# Minibinder variants against a Micrococcus DUF4232 protein

The target was a DUF4232 domain-containing protein from Micrococcus.

Target sequence: MGPAHESEAAPGVDEPDDRPVVPFAALDDDARRALLRLPASDVGGEGACGPADVRAALVFEDAALGHRYGTITITNAGAEPCSLRGYPGLGARGAYGHRFTPEVQQLPFTEGFQHGDEGAVATDLRVPAGGAAQVRIEWSGALGGAESEPLGDLVLQLHADQPPLRVEDAEREAADIGAFTSLRVGPFSLR

Starting binder: IDLSEKEFKKLWREFEKGARSFEFNGKKYRLLLYIFDEKNNIINVSAEDEKGKERQFKFKMVKQ

The two are predicted to dock like this:
């Protein structure tokens, strides 16, 4: 098993304030970072894929026993090759604001995912222009009887030195978010 | 897949220059991403074939 990261804050319910929910596109970088429950594991540095150059979209693949499994596809829409490394940071915001704050874990998935500090795993993935990498995600939500709200934003941080970006199609594909929602995200990978 | 030093270095150079595709065994592939394992002289590649099906390659440089 590679290194695993777990959000420090317990899942919970925040009281919404009376201000309108500011759309992700209108948030500044600090406000976008505040949506993260767990930051990216690595600094990107020079040549890293950046939020201005990539598009991230959630593709829902499977559901079983209260869990949903999906892939976030990260496409390099820029003109130059770029690098990805480690685990992305992740956060989520409900459609009605920050009422629910899901737990986030960075854990390898057994099917072909790398283990963290094992020496046989390459440190950088290179994504040419028009290329793509993937991140596996598992979504478990509240079960019957618990309060929930629709997902508003799924937020992904490529590297710790970068502002996060909004994952496309997440509000359409992901389950509702509630007090017991937890998210598991794998490392950047090839498939 | 074992490649001669000449073949391997040509492929690596093309990828580093920003190639979006490559040919192997007469077929063209769209390059999605690659990982260079410098210690073992291996390039791990994820690509799409002409039908859009994902394919993975492990190219290893061998002496000769």
């Amino acid at each position: 098993m590679g290194p695993a990261h777990e959000s420090e804050a317990a899942p919970g319910v925040d009281e919404p304030d009376d201000r309108p929910v500011v759309p992700f596109a209108a948030l500044d970088d600090d406000a976008r970072r505040a949506l993260l429950r767990l930051p990216a594991s690595d600094v990107g540095g020079e040549g890293a894929c950046g939020p201005a150059d990539v598009r991230a979209a959630l593709v829902f693949e499977d559901a079983a026993l209260g869990h949903r499994y999906g892939t976030i596809t990260i496409t390099n829409a820029g003109a130059e090759p770029c690098s990805l490394r480690g685990y992305p940071g992740l956060g989520a915001r409900g459609a009605y604001g920050h009422r629910f704050t899901p737990e986030v874990q960075q854990l390898p998935f057994t099917e072909g995912f790398q283990h963290g500090d094992e020496g046989a795993v390459a440190t950088d993935l290179r994504v040419p222009a028009g290329g793509a990498a993937q991140v596996r995600i598992e979504w478990s939500g509240a079960l019957g009887g618990a309060e929930s709200e629709p997902l508003g934003d799924l937020v992904l941080q490529l590297h710790a030195d970068q502002p996060p970006l909004r994952v496309e199609d997440a509000e359409r594909e992901a389950a509702d978010i509630g007090a017991f929602t937890s998210l598991r995200v794998g490392p950047f990978s090839l498939r | 897949i074992d490649l001669s030093e000449k073949e391997f270095k040509k492929l690596w150079r093309e990828f580093e220059k920003g190639a979006r595709s490559f040919e192997f065994n007469g077929k063209k592939y769209r390059l999605l991403l690659y990982i260079f394992d410098e210690k073992n002289n291996i390039i791990n590649v994820s690509a799409e074939d002409e039908k859009g099906k994902e394919r993975q390659f492990k190219f290893k440089m061998v002496k000769q």

Nothing was measured: computation supplied both the structures and the verdict on whether each mutation strengthened, weakened or preserved binding.

## The contacts at target R126 and R191

The first mutant, Y34W in the binder's third strand, came out far behind the starting design in the prediction. Y34 had made a main-chain hydrogen bond with target R126 and rested against that residue. With tryptophan, the binder could not be placed reliably. The larger ring may have been hard to accommodate in this setting, and the starting design remained the incumbent.

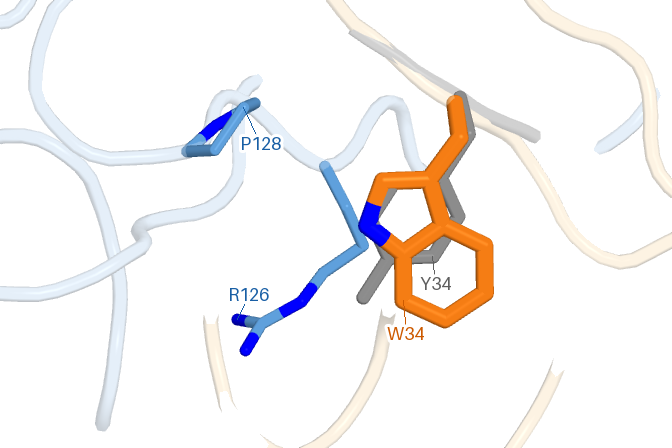
Y34W overlaid on the incumbent's pose near target R126 and P128, with the old side chain gray, the new one orange and target residues blue. The close-ups each come from a single predicted structure, whose polar contacts are dashed; the text follows the consensus of the predictions, so the two can differ.

E54H, in the fifth strand, left predicted binding essentially unchanged. The glutamate had only grazed target Q134 and R191, whereas histidine lay against R191. The closer contact brought no evident benefit and was not kept.

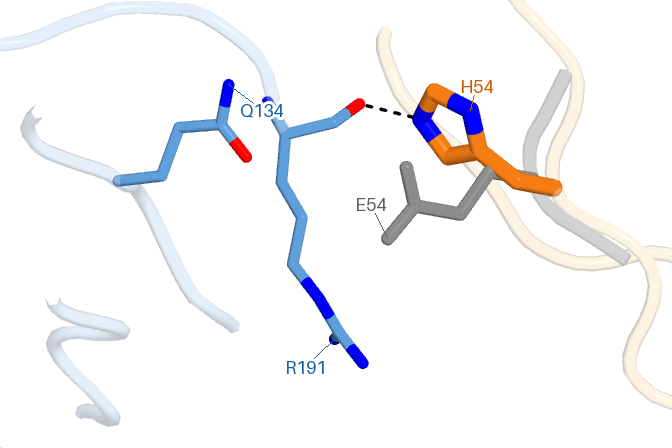
E54H beside target Q134 and R191.

With Y34Q, the modelled interaction got much weaker. No dependable complex emerged to show what became of the hydrogen bond and packing at target R126. Glutamine offers the same backbone groups as tyrosine, so the loss probably traced to the side chain, perhaps to the missing flat ring against the arginine.

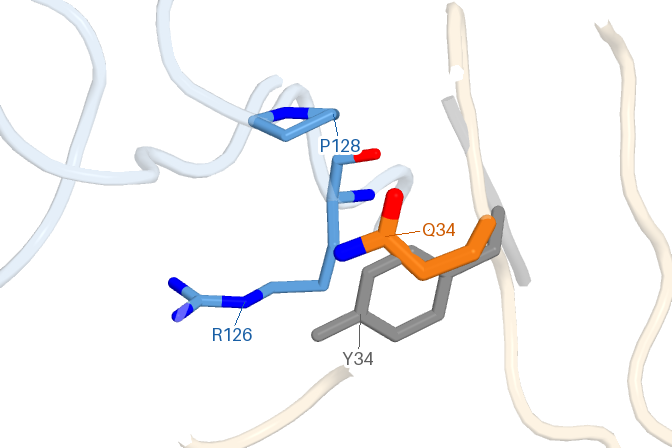
Y34Q superimposed on the incumbent's pose, with target R126 and P128.

## The nonpolar surface around target P128 and L190

The double mutant L33E and F36I, both in the third strand, was predicted to bind far more weakly. Binder L33 had sat among target L125, V127, A133 and L190, while F36 had no persistent partner. The mutant's placement was uncertain. A carboxylate in such greasy surroundings was the likelier culprit, though the two mutations were not separated.

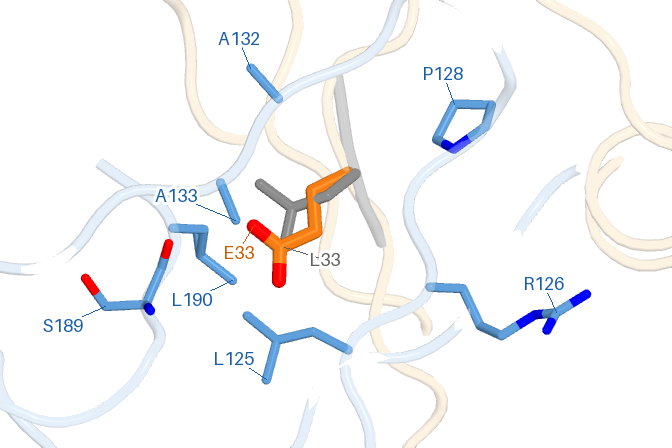
L33E laid onto the incumbent's pose, with target residues including L125, A133 and L190.

Pairing L31V in the third strand with S46E in the fourth also greatly reduced predicted binding. In the incumbent, L31 leaned on target P128 and S46 on target L190; the mutant gave no trustworthy arrangement. Valine may have fallen short of the proline, or glutamate may have sat poorly beside the leucine, or both.

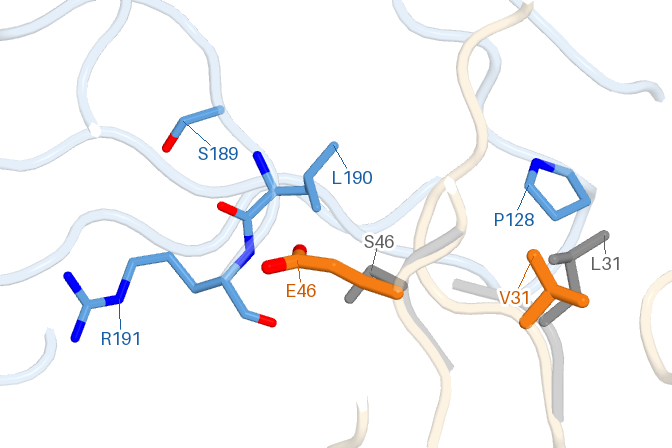
L31V and S46E overlaid on the incumbent's pose near target P128, S189, L190 and R191.

S46K, made alone, came out behind in the prediction. Serine had fitted against target L190, but the lysine mutant had no well-defined binding position. A long, charged side chain plausibly suited this spot less well than a compact one, and the starting design still stood.

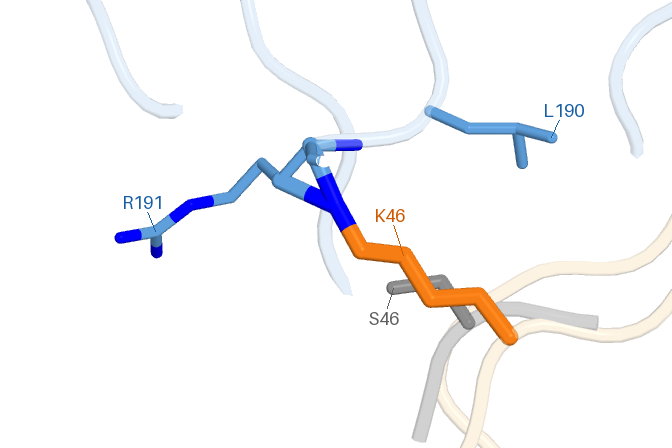
S46K next to target L190 and R191.

## The binder's periphery

F36N improved predicted binding and became the incumbent. Neither phenylalanine nor asparagine at this third-strand position kept in touch with the target, so the contacts did not explain the gain. Exchanging an aromatic ring for a small polar amide may have acted through the binder's own structure.

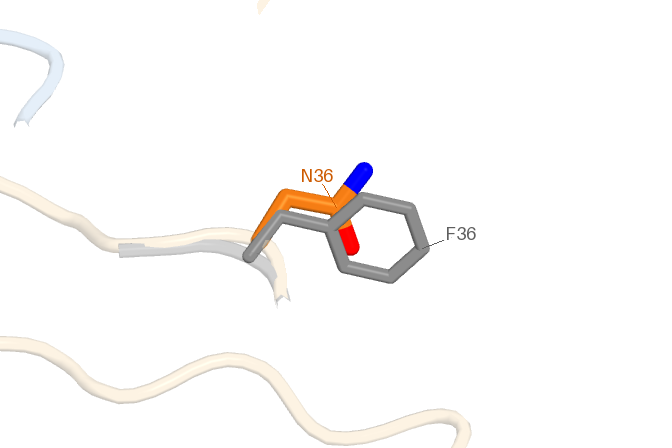
F36N, with no target residue near enough to draw.

Adding the loop mutation N25D made no appreciable difference to the modelled interaction. Neither the amide nor the acid engaged the target steadily. Elsewhere, binder I35 picked up a contact with target T123, to no apparent advantage, and N25 was retained.

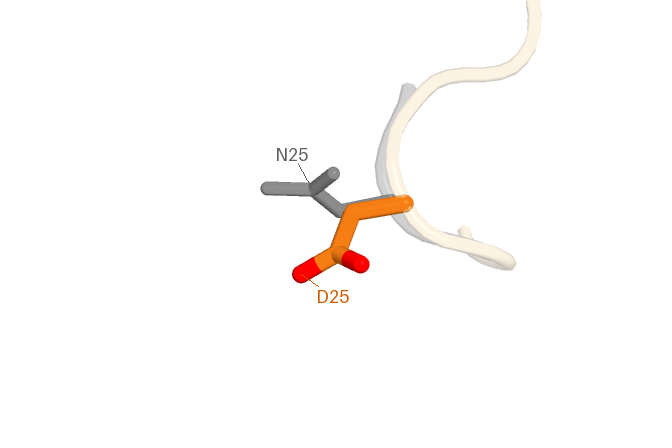
N25D, with the target too distant to appear.

## The target loop at P128 and A129

L31F fell far behind the F36N incumbent in the prediction. Leucine had been in contact with target P128, and with phenylalanine the complex could not be modelled with any certainty. Aromatic rings often stack well on proline, but here the broad, rigid ring was perhaps the wrong shape.

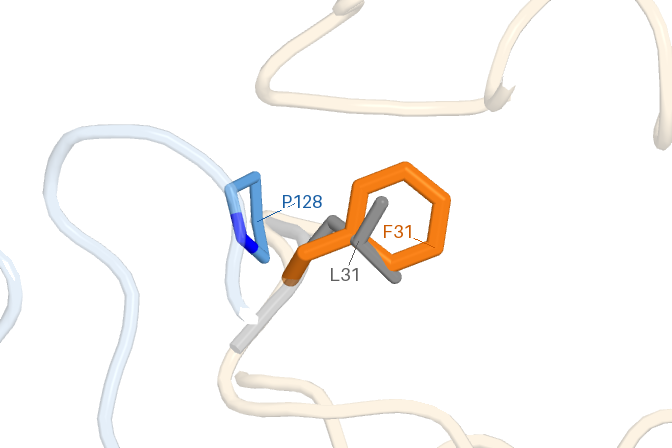
L31F placed on the incumbent's pose beside target P128.

Predicted binding was sharply reduced by L31M as well. Again no reliable arrangement replaced the one in which leucine met target P128. Methionine is nonpolar and close to leucine in volume, which suggested that the site depended on leucine's particular branched shape. That reading also fitted the phenylalanine mutant and the double mutant containing valine.

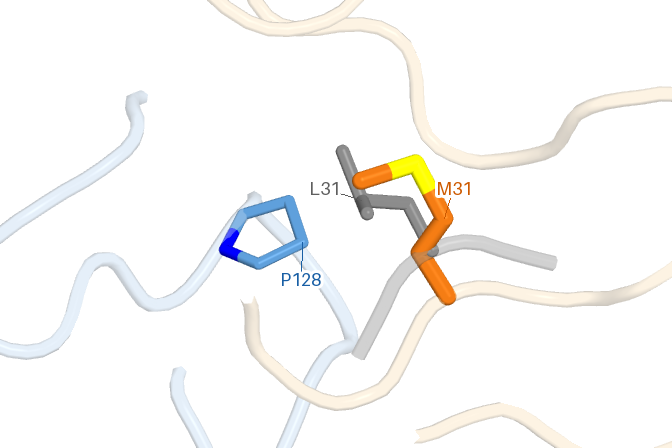
L31M alongside target P128.

R20Q, in a binder loop, was predicted to bind more tightly and joined F36N in the incumbent. Arginine and glutamine both lay against target A129, so no change of partner accounted for the result. Shedding a positive charge, or having a shorter side chain to immobilize, might have helped.

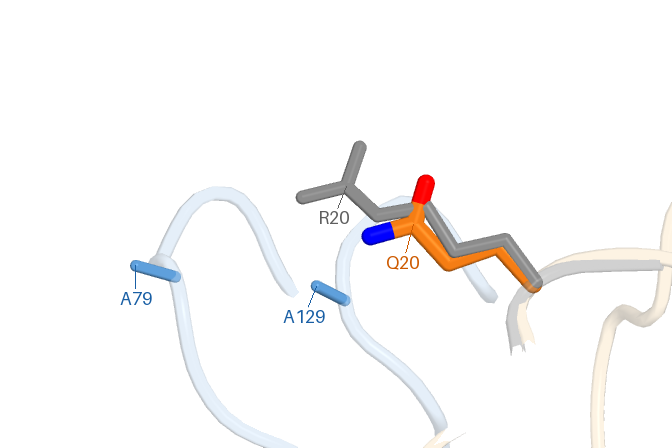
R20Q near target A79 and A129.

## The strand pairing along target L125 and R126

When L33A and Y34W were made together, the modelled interaction got much stronger, and both were carried forward. Where L33 had reached target L125, V127, A133 and L190, alanine touched only L125. W34 preserved tyrosine's main-chain hydrogen bond and packing with target R126.

The contacts alone did not explain this, since the pair touched less of the target than before. Y34W by itself had been heavily penalized in the starting design, so its effect apparently depended on context. Trimming the neighboring leucine may have let the strand settle against the target in a way that tolerated the larger ring. However, L33A was never tested alone, and F36N and R20Q were now present too, so neither new mutation could claim the credit.

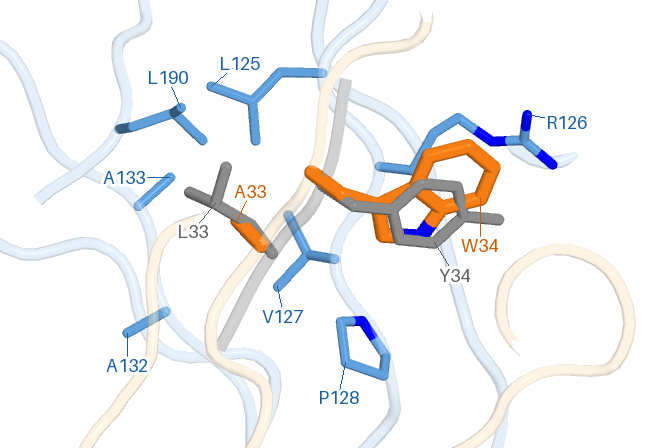
L33A and Y34W among target residues including L125, R126, V127, A133 and L190.

## An outlying binder loop and the contacts near target L190 and R191

N25D, tried on this new incumbent, again came out about level in the prediction. The loop position had no lasting contact with the target as either residue, consistent with its indifference to the added charge. The mutation was left out.

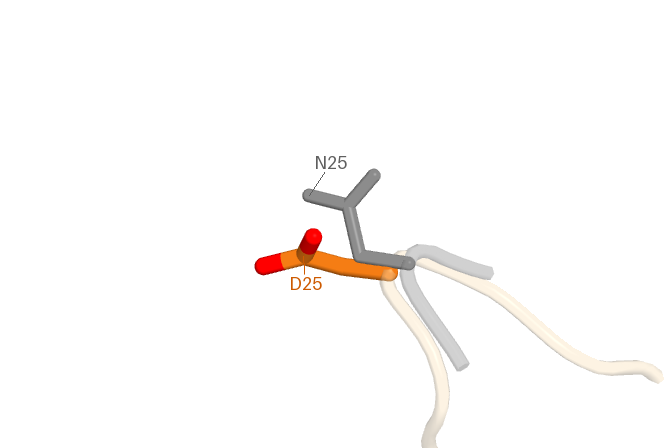
N25D in its binder loop, with no target residue within drawing range.

Predicted binding held roughly steady with V45A in the fourth strand and E54R in the fifth, and neither was adopted. Alanine, like valine, merely brushed target L190. In this incumbent E54 formed a salt bridge with target R191; arginine still lay against R191 but brought two positive charges together. That would ordinarily be unfavorable, so the salt bridge probably contributed little, unless V45A offset its loss.

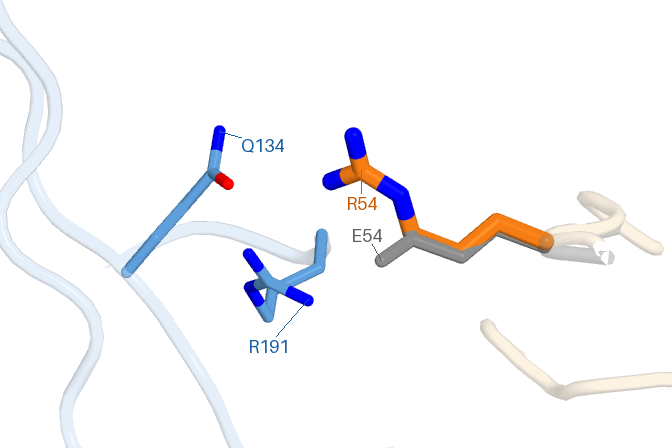
E54R with target Q134 and R191.

Combining L32F with the reversion W34Y left the modelled interaction about as strong as before, and the incumbent stayed. F32 kept leucine's main-chain hydrogen bond to target A132 and added packing against target A132 and R191. Y34 engaged target R126 as tryptophan had. Binder A33 also gained a contact with target V127, and binder S46 one with target R191. Tryptophan therefore seemed dispensable at position 34, although F32 could have compensated for its removal.

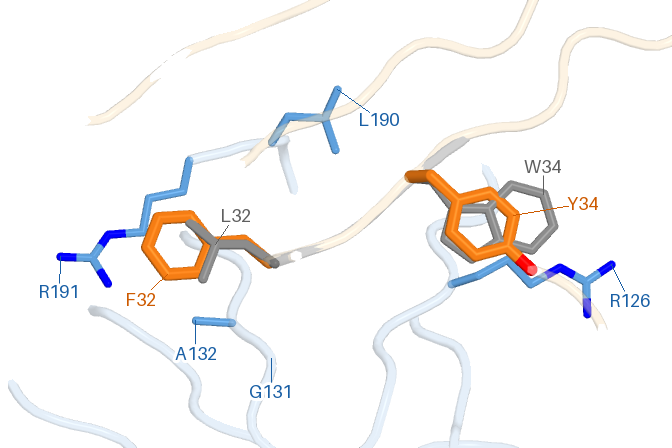
L32F and W34Y with target R126, G131, A132, L190 and R191.

The V45T mutant was predicted to bind about as tightly as the incumbent and was not retained. Threonine, similar to valine in shape but polar, made the same glancing contact with target L190. Neighboring binder S46 traded its hydrogen bond to the backbone of target R191 for packing against that residue. Position 45 appeared too marginal for its polarity to matter much.

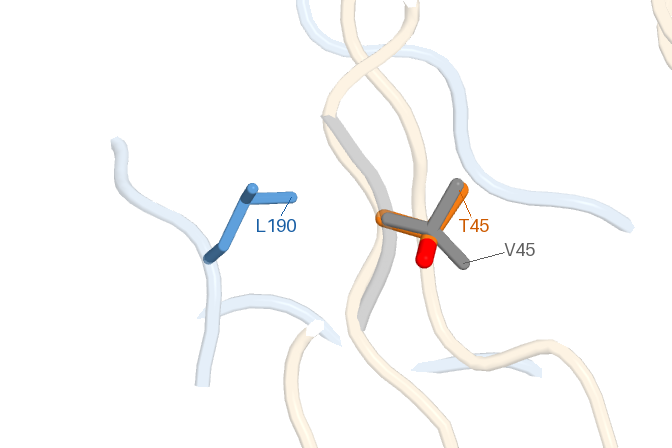
V45T beside target L190.

## The interface as a whole

The best design of the series carried R20Q, L33A, Y34W and F36N. It came out far ahead of the starting design in the prediction, and its interface was modelled with confidence.

Final binder: IDLSEKEFKKLWREFEKGAQSFEFNGKKYRLLAWINDEKNNIINVSAEDEKGKERQFKFKMVKQ

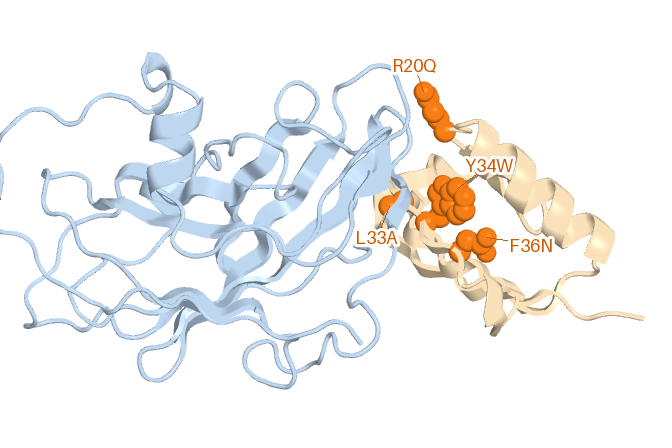
The whole final complex, with the target pale blue, the binder pale orange and the side chains that differ from the start as orange spheres.

The predictions favored a binder whose third strand paired with the target through main-chain hydrogen bonds, from L32 to target A132 and from W34 to target R126. Along that strand, R30 bonded to the backbone of target G130, L31 met target P128, A33 touched target L125, and I35 lay against target L125 and L190. On the flanks, binder E16 and E54 formed salt bridges with target R126 and R191, respectively, while binder S46 and Q56 bonded to the backbone of target R191. Binder E16, R30, I35 and Q56 were never varied, so their importance went untested.

The preferred binder side chains were leucine at 31, an aromatic ring at 34, a compact serine at 46 against target L190, and neutral amides at 20 and 36. Tryptophan at 34 was favored only in designs that also had alanine at 33 and both amides. Positions 25, 45 and 54 tolerated what was tried, and extra contacts with target R191 brought no predicted gain.

The predictions argued against phenylalanine or methionine at 31, glutamine at 34 and lysine at 46. Valine at 31 and glutamate at 33 or 46 also looked worth avoiding, though each was seen only in a double mutant.